# Substitutions in a minibinder against a Glycomyces pentapeptide repeat protein

The target was a pentapeptide repeat-containing protein from Glycomyces.

Target sequence: MRFRKIDDERSMRRPAIEAESLEAIEDELDYDFELSDRVLKGDIWAGGSGDGVLEQSSISDADLSGTVLSPFEAVDVTVDHSVLSNGRWERLTARRLEITGSQLVGWQAQFALASDVYVADCRADFAGISIGKAKGPVVFERCRFQNASFLGDFSKAIFIDCSFPGADFSRVANAKGCDMRRSTLAGITGLMSLRGTLITADQAVDLAGELATAAGFTLA

Starting minibinder sequence: SEEIEQLNLEFSAKMVERNGAFHEELDASGLSKKDKAEKNKAFVAKLEEIIAAFNAELAARSS

Backbone model:
């Protein structure tokens, strides 16, 4: 099992993919797919609709914008240098999923289950990320979440070097254990729904006005 | 500021409407998968323009 080090104390499992054995996906997106040991490139899935299982596979240099995938199971999958903008991935079961260097503008990801999900170097303006059940780490690193919305279980979420201008956390149901100590928190709404999230003392000072307002004080 | 928060809320709501309406239109269109892909590329490009204009609006109000 390959691991990614999150920090000095924590790690997460990485996708197990046999890169030398991947075969190209050449068919358009369709229903009831079951694909294993495959690589998707290009735009043959853009704007498509489907449902299925993708395992031990790579999505690389691909345009998946506007895809509607419902339900979708991704197990041991990497996505890199791809466009997922305006995609709608529903009832998503993800185990060992990495998304890196990609555009997620307006991406709607409804994780029914998330375990060992790593999202990095992504622009996720207006993305919607919901997590029904977090079974392992969900890590976001160097992502911009301008006006993004978050819903559900973020108890295993770790945000590293992320920013959240205009982001809405008001629909987060569980943030006990969420770690935002290494991110820029200016501009977040819904702070009371982040109860239990790890922040630093400096961050608390920076957010004092917003925290006071959220707690019901009027600033004068 | 409260003005910036209101602008963000309104813009986000409008984006949800735009995205939903587009998906409904595409689903009802009867277009081939290739034609749907083309329309989706155009829509994403339009979203980028709309976001850029909104970011410029926010920057202007911050100065």
């Amino acid at each position: 099992m390959r691991f990614r080090k999150i920090d000095d104390e924590r790690s997460m499992r990485r996708p197990a993919i046999e890169a030398e054995s991947l075969e190209a996906i050449e068919d358009e997106l369709d229903y009831d797919f079951e694909l294993s040991d495959r690589v998707l490139k290009g735009d043959i899935w853009a704007g498509g609709s489907g449902d299925g299982v993708l395992e031990q596979s790579s999505i690389s240099d691909a345009d998946l914008s506007g895809t509607v995938l419902s339900p979708f199971e991704a197990v041991d999958v990497t996505v890199d240098h791809s466009v997922l903008s305006n995609g709608r991935w529903e009832r998503l079961t993800a185990r060992r999923l990495e998304i890196t260097g990609s555009q997620l503008v307006g991406w709607q990801a409804q994780f029914a289950l998330a375990s060992d999900v790593y999202v990095a170097d992504c622009r996720a303006d207006f993305a919607g990320i919901s997590i029904g059940k977090a079974k392992g780490p969900v890590v976001f690193e160097r992502c911009r979440f301008q006006n993004a919305s978050f819903l559900g279980d973020f108890s295993k979420a770790i945000f590293i070097d992320c920013s959240f201008p205009g982001a809405d956390f008001s629909r987060v149901a569980n943030a006990k254990g969420c770690d935002m100590r290494r991110s820029t928190l200016a501009g977040i709404t819904g702070l009371m729904s982040l109860r239990g999230t790890l922040i630093t003392a400096d961050q608390a000072v920076d957010l004092a006005g917003e925290l006071a307002t959220a707690a019901g004080f009027t600033l004068a | 500021s409260e003005e910036i928060e209101q602008l963000n809320l309104e813009f986000s709501a409008k984006m949800v409407e735009r995205n939903g309406a587009f998906h409904e239109e595409l689903d009802a269109s009867g277009l081939s998968k290739k034609d749907k892909a083309e329309k989706n590329k155009a829509f994403v490009a339009k979203l980028e323009e709309i976001i850029a204009a909104f970011n410029a609006e926010l920057a202007a109000r911050s100065s």

All structures and binding effects described here were predicted by computation, not measured in a laboratory.

## 1. S12H

Introducing S12H brought a decline in predicted binding. Ser12, on the binder's first helix, had made a hydrogen bond to the target's Asn147. Histidine can also form hydrogen bonds, but its ring is bulkier and holds its polar atoms farther from the helix, which may have suited this spot poorly. No reliable bound arrangement emerged to check that idea, and the starting design remained the current lead.

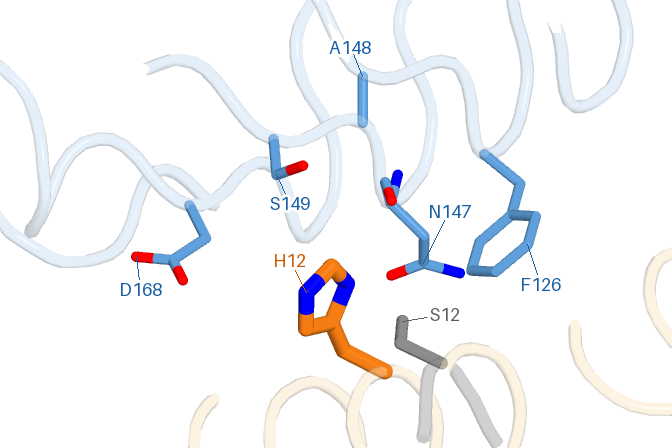
S12H near the target's Phe126, Asn147 and Ser149, with the old side chain in gray, the new one in orange and target residues in blue. The close-ups each come from a single predicted structure, whose polar contacts are dashed; some don't hold up in repeat predictions, and the text doesn't count them.

## 2. N40Y

Once N40Y was made, the binder was predicted to grip the target far more loosely than the current lead. Asn40, on the second helix, had only grazed the target's loop residues Gly47, Ser65, Gly66 and Asn86. Light contact need not mean spare room: glycines let a partner approach the backbone closely, and a tyrosine ring may have been too large for the gap. The model could not place this binder with confidence, and the substitution was dropped.

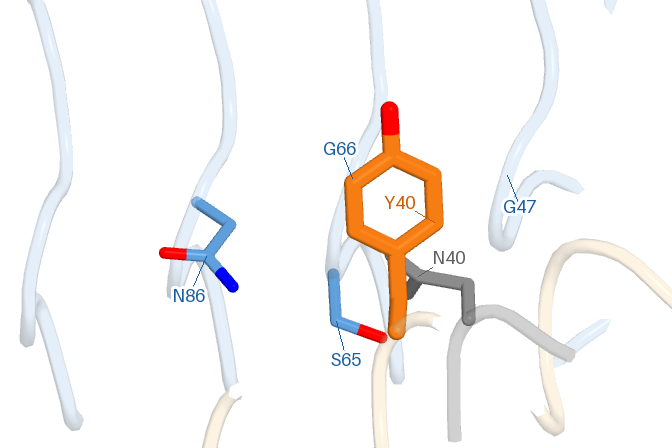
N40Y beside the target's Gly47, Ser65, Gly66 and Asn86.

## 3. N40T

N40T was a gain for predicted binding. Where asparagine had brushed the loops, the binder's Thr40 rested against the target's Gly47 and Ser65. Threonine is short and branches close to the backbone, so it plausibly filled this shallow space without holding the helix away. The binder's His23 lost contact with the target's Arg88, but the design still came out ahead and became the current lead.

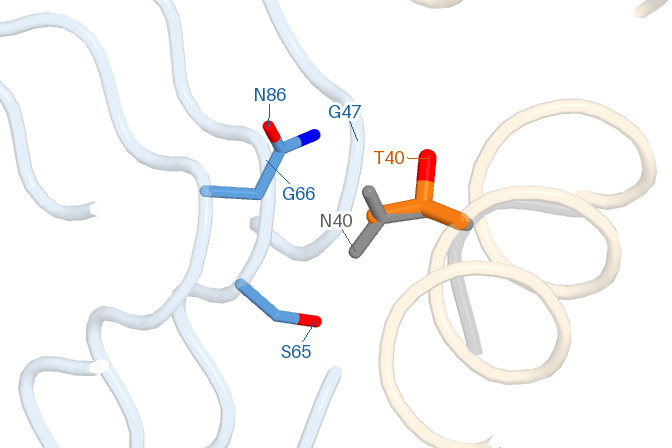
N40T among the target's Gly47, Ser65, Gly66 and Asn86.

## 4. N8Q

With N8Q introduced, the design became a weaker binder in the prediction. Asn8, on the first helix, had hydrogen-bonded to the target's Asn147. Gln8 lay against the target's Gly166 and still bonded to Asn147, though through a backbone interaction. Glutamine carries the same amide one carbon farther out, and the shorter reach of asparagine seems to have matched its partner better. Asn8 was retained.

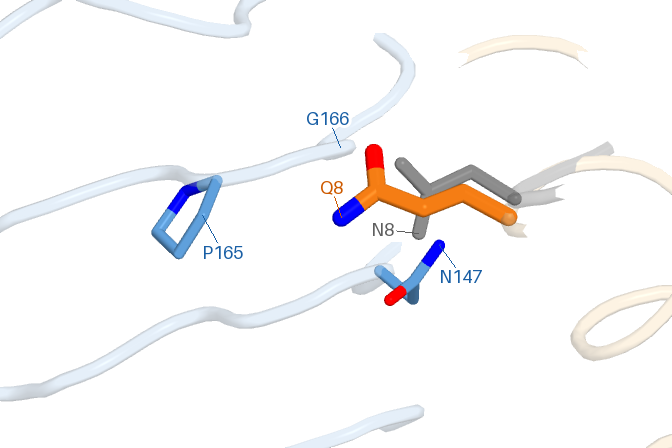
N8Q next to the target's Asn147, Pro165 and Gly166.

## 5. L9K/S12T

Introducing L9K/S12T gave an improvement in predicted binding. Neither leucine nor lysine at binder position 9 made lasting contact with the target. Thr12 kept the hydrogen bond that serine had made to the target's Asn147 and also leaned against Phe126, as suits a residue with both a hydroxyl and a methyl group. The binder's His23 also regained its contact with the target's Arg88.

Thr12 offered the more visible explanation, but a lysine away from the interface can affect overall charge or helix stability, so the credit could not be divided. Both substitutions joined N40T in the current lead.

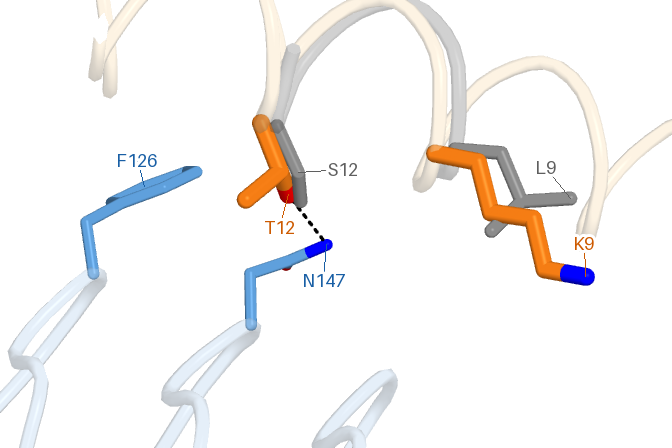
L9K/S12T with the target's Phe126 and Asn147.

## 6. E5Q/H23F

Once E5Q/H23F was made, the modelled grip on the target was much looser than that of the current lead. Both positions lay on the first helix, where Glu5 had touched the target's Thr189. His23 had nestled against the target's Gly66, Asn86 and Arg88, hydrogen-bonding to both the backbone and the side chain of Asn86.

Phenylalanine keeps a ring but lacks the nitrogens for those bonds, while glutamine removes the charge of Glu5. Either change could have mattered, and no dependable complex was obtained to tell them apart. Neither was kept.

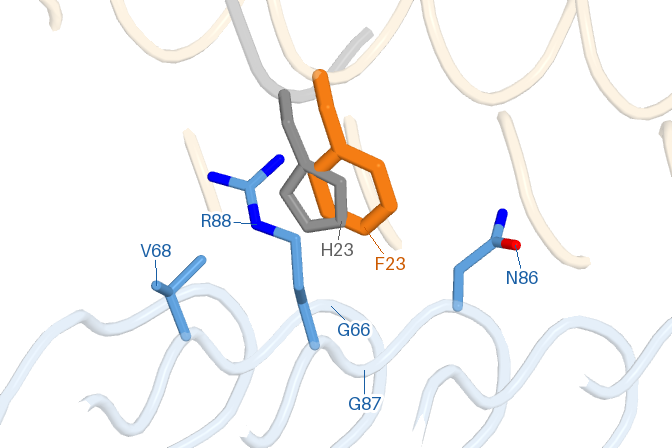
H23F near the target's Gly66, Val68, Asn86 and Arg88.

## 7. E5L

E5L was a large loss for predicted binding. The binder's Glu5 had rested on the target's Thr189, whereas Leu5 hardly reached it, and the hydrogen bond from the binder's Thr12 to the target's Asn147 disappeared. A branched hydrophobic side chain was apparently a poor stand-in for a long, charged one here, and the change may have shifted how the first helix sat. The current lead kept Glu5.

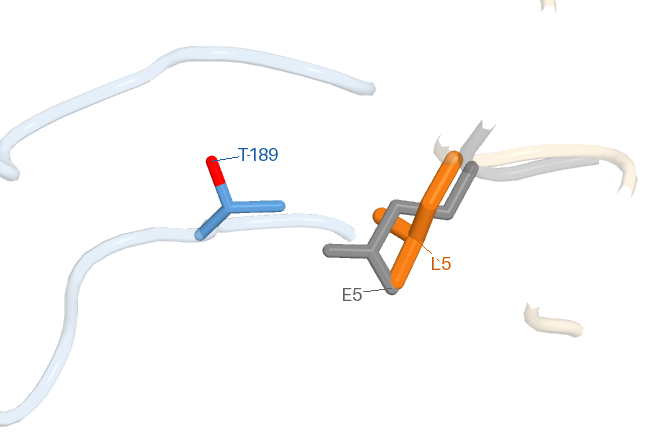
E5L beside the target's Thr189.

## 8. V44L

With V44L in place, the design was computed to be a much weaker binder. Both valine and leucine at this second-helix position touched the target's Ser85, so the trouble showed elsewhere. The binder's Thr12, Thr40 and Lys41 lost their contacts with the target's Phe126, Gly47 and Asp63, respectively. The longer leucine may have acted as a wedge, preserving its own contact while lifting other residues away. Val44 stayed.

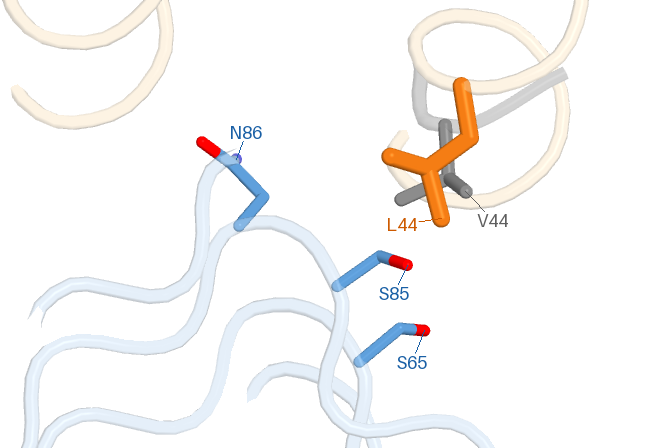
V44L with the target's Ser65, Ser85 and Asn86.

## 9. T12S/T40N

Introducing T12S/T40N, which restored the starting residues at both positions, produced a steep decline in predicted binding. The binder's Ser12 held the hydrogen bond to the target's Asn147 but no longer touched Phe126. Asn40 lay against the target's Gly47 and Ser65 and added hydrogen bonds to the backbone and side chain of Ser65, while the binder's Lys41 parted from the target's Asp63.

Extra hydrogen bonds thus did not guarantee a better design, perhaps because polar groups must give up bonds to water to form them. The cost of each reversal was not separated, and both threonines were retained.

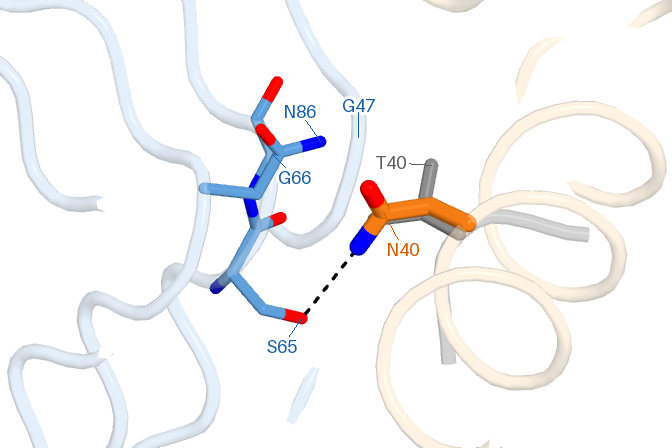
T40N near the target's Gly47, Ser65, Gly66 and Asn86.

## 10. F54N

Once F54N was made, the binder was expected to hold the target far less tightly than the current lead. Phe54, on the second helix, had only skimmed the target's Gln146, and Asn54 made no consistent contact. Across on the first helix, Asn8 lost its hydrogen bond to the target's Asn147, and Thr12 came away from Phe126.

So slight a direct contact hardly explained so large an effect. The phenylalanine may instead have braced the binder's helices against each other, a job for which a small polar residue is ill suited. The substitution was discarded.

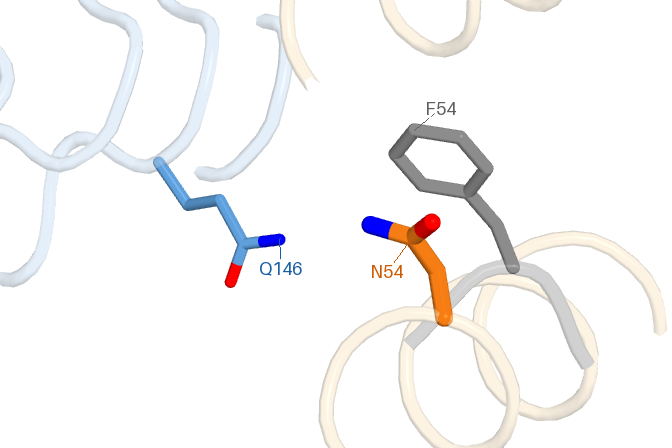
F54N next to the target's Gln146.

## 11. H23Y

H23Y amounted to a major loss for predicted binding. It removed the binder histidine that had fitted among the target's Gly66, Asn86 and Arg88, and no trustworthy bound structure resulted. Tyrosine has a polar hydroxyl, but at the tip of a larger ring, probably out of position to reproduce the hydrogen bonds to Asn86. Unlike design 6, this one showed that replacing His23 could be costly by itself. The current lead was unchanged.

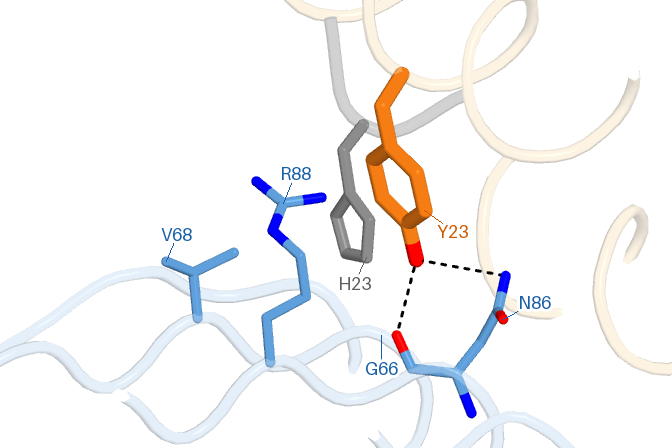
H23Y with the target's Gly66, Val68, Asn86 and Arg88.

## 12. T12Y

After T12Y was introduced, the design became a far weaker binder in the model. Tyr12 stayed against the target's Phe126, reached Ser149 and hydrogen-bonded to Gln108, but gave up threonine's bond to Asn147. The binder's Asn19 gained a hydrogen bond to the target's Asn86 and His23 met Val68, while Lys41 lost the target's Asp63.

These scattered changes suggested that the binder had shifted to accommodate the ring. Taken with S12H, the result pointed to a preference for a small hydroxyl-bearing residue beside Asn147. Thr12 was kept.

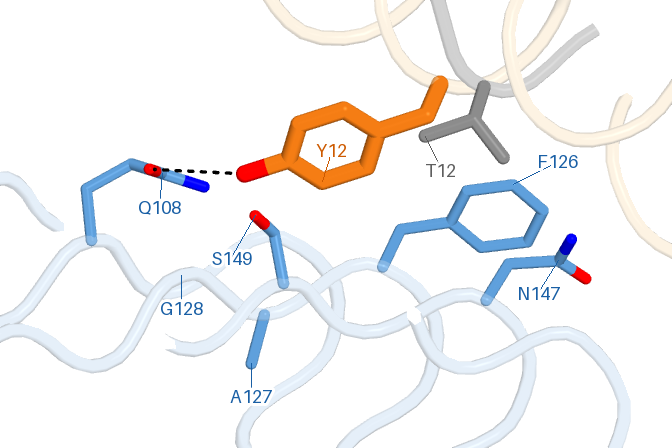
T12Y among the target's Gln108, Phe126, Asn147 and Ser149.

## 13. T40N/N55D

Introducing T40N/N55D led to a sharp fall in predicted binding. On the second helix, Thr40 had sat against the target's Gly47 and Ser65, and Asn55 had hydrogen-bonded to Gln146. Aspartate resembles asparagine in shape, but it is negatively charged and cannot donate a side-chain hydrogen bond.

The binder's placement was too uncertain to read new contacts. Since design 3 had already favored threonine over asparagine at position 40, the loss could not be pinned on Asp55. Neither substitution went forward.

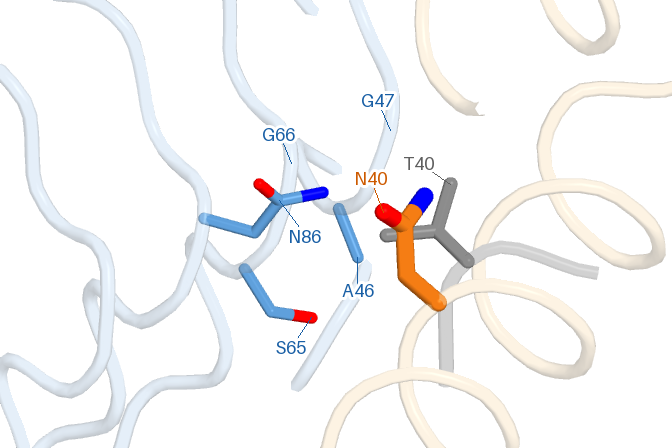
T40N beside the target's Ala46, Gly47, Ser65, Gly66 and Asn86.

## 14. M15A

Once M15A was made, the predicted grip was considerably looser than that of the current lead. Met15, on the first helix, had lain against the target's Phe126. Methionine's flexible, sulfur-containing chain fits well around aromatic rings, and alanine's methyl group was probably too short to cover this one. That remained an inference, since the model settled on no convincing complex. Met15 was retained.

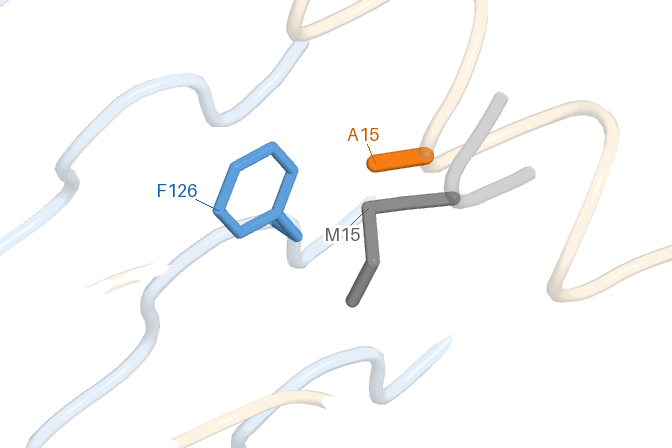
M15A near the target's Phe126.

## 15. F11I

F11I came out as a gain for predicted binding. Both phenylalanine and isoleucine at this first-helix position pressed against the target's Phe126, so the contacts alone did not explain the difference. Isoleucine is hydrophobic but more compact, and it may have fitted more comfortably alongside the binder's Met15 and Ile51, which shared that ring. The substitution was carried forward.

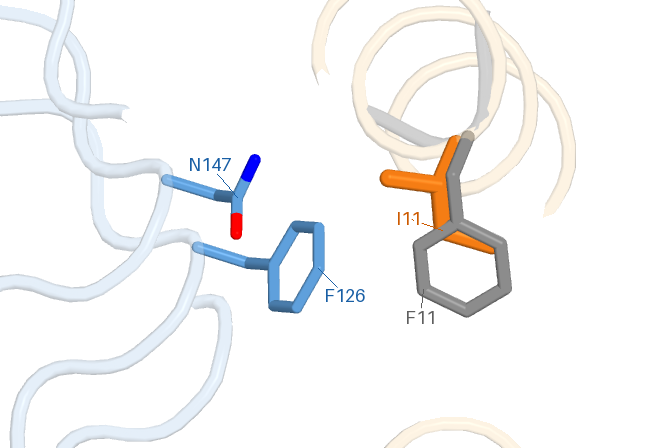
F11I with the target's Phe126 and Asn147.

## The final design and what the target favors

The best design overall carried L9K/F11I/S12T/N40T. It was predicted to bind far better than the starting design, with a confidently modelled interface.

Final sequence: SEEIEQLNKEITAKMVERNGAFHEELDASGLSKKDKAEKTKAFVAKLEEIIAAFNAELAARSS

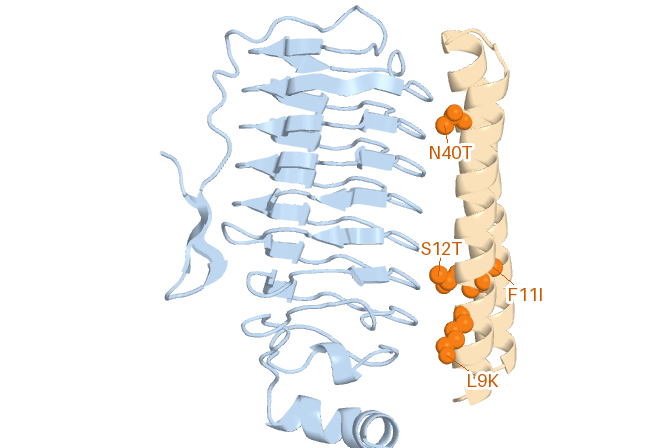
The whole final complex, with the target in pale blue, the binder in pale orange and the side chains that differ from the start as orange spheres.

The predictions favor hydrophobic cover for the target's Phe126, supplied by the binder's Ile11, Met15 and Ile51, with isoleucine preferred over phenylalanine at position 11. Beside that patch, they favor short polar residues, Asn8 and Thr12, bonding to the target's Asn147. They also favor histidine at binder position 23 for its bonds to the target's Asn86, and compact, branched side chains where the second helix runs close to the target: Thr40 at Gly47 and Ser65, and Val44 at Ser85.

Toward the ends of the binder, Glu5 at the target's Thr189 and the possibly structural Phe54 appear worth keeping, as does Asn55 at the target's Gln146, though it was never changed alone. The final model also included salt bridges from the binder's Lys41 and Glu48 to the target's Asp43 and Arg123, and contacts from the binder's Lys33, Ala37 and Phe43, none of which was tested by substitution.

The predictions argue against larger side chains at binder positions 8, 12, 23, 40 and 44, against leucine at position 5, and against trimming away the hydrophobic bulk at 15 and 54. Throughout, they favor a side chain that fits its space and preserves the surrounding interface over one that merely adds contacts of its own.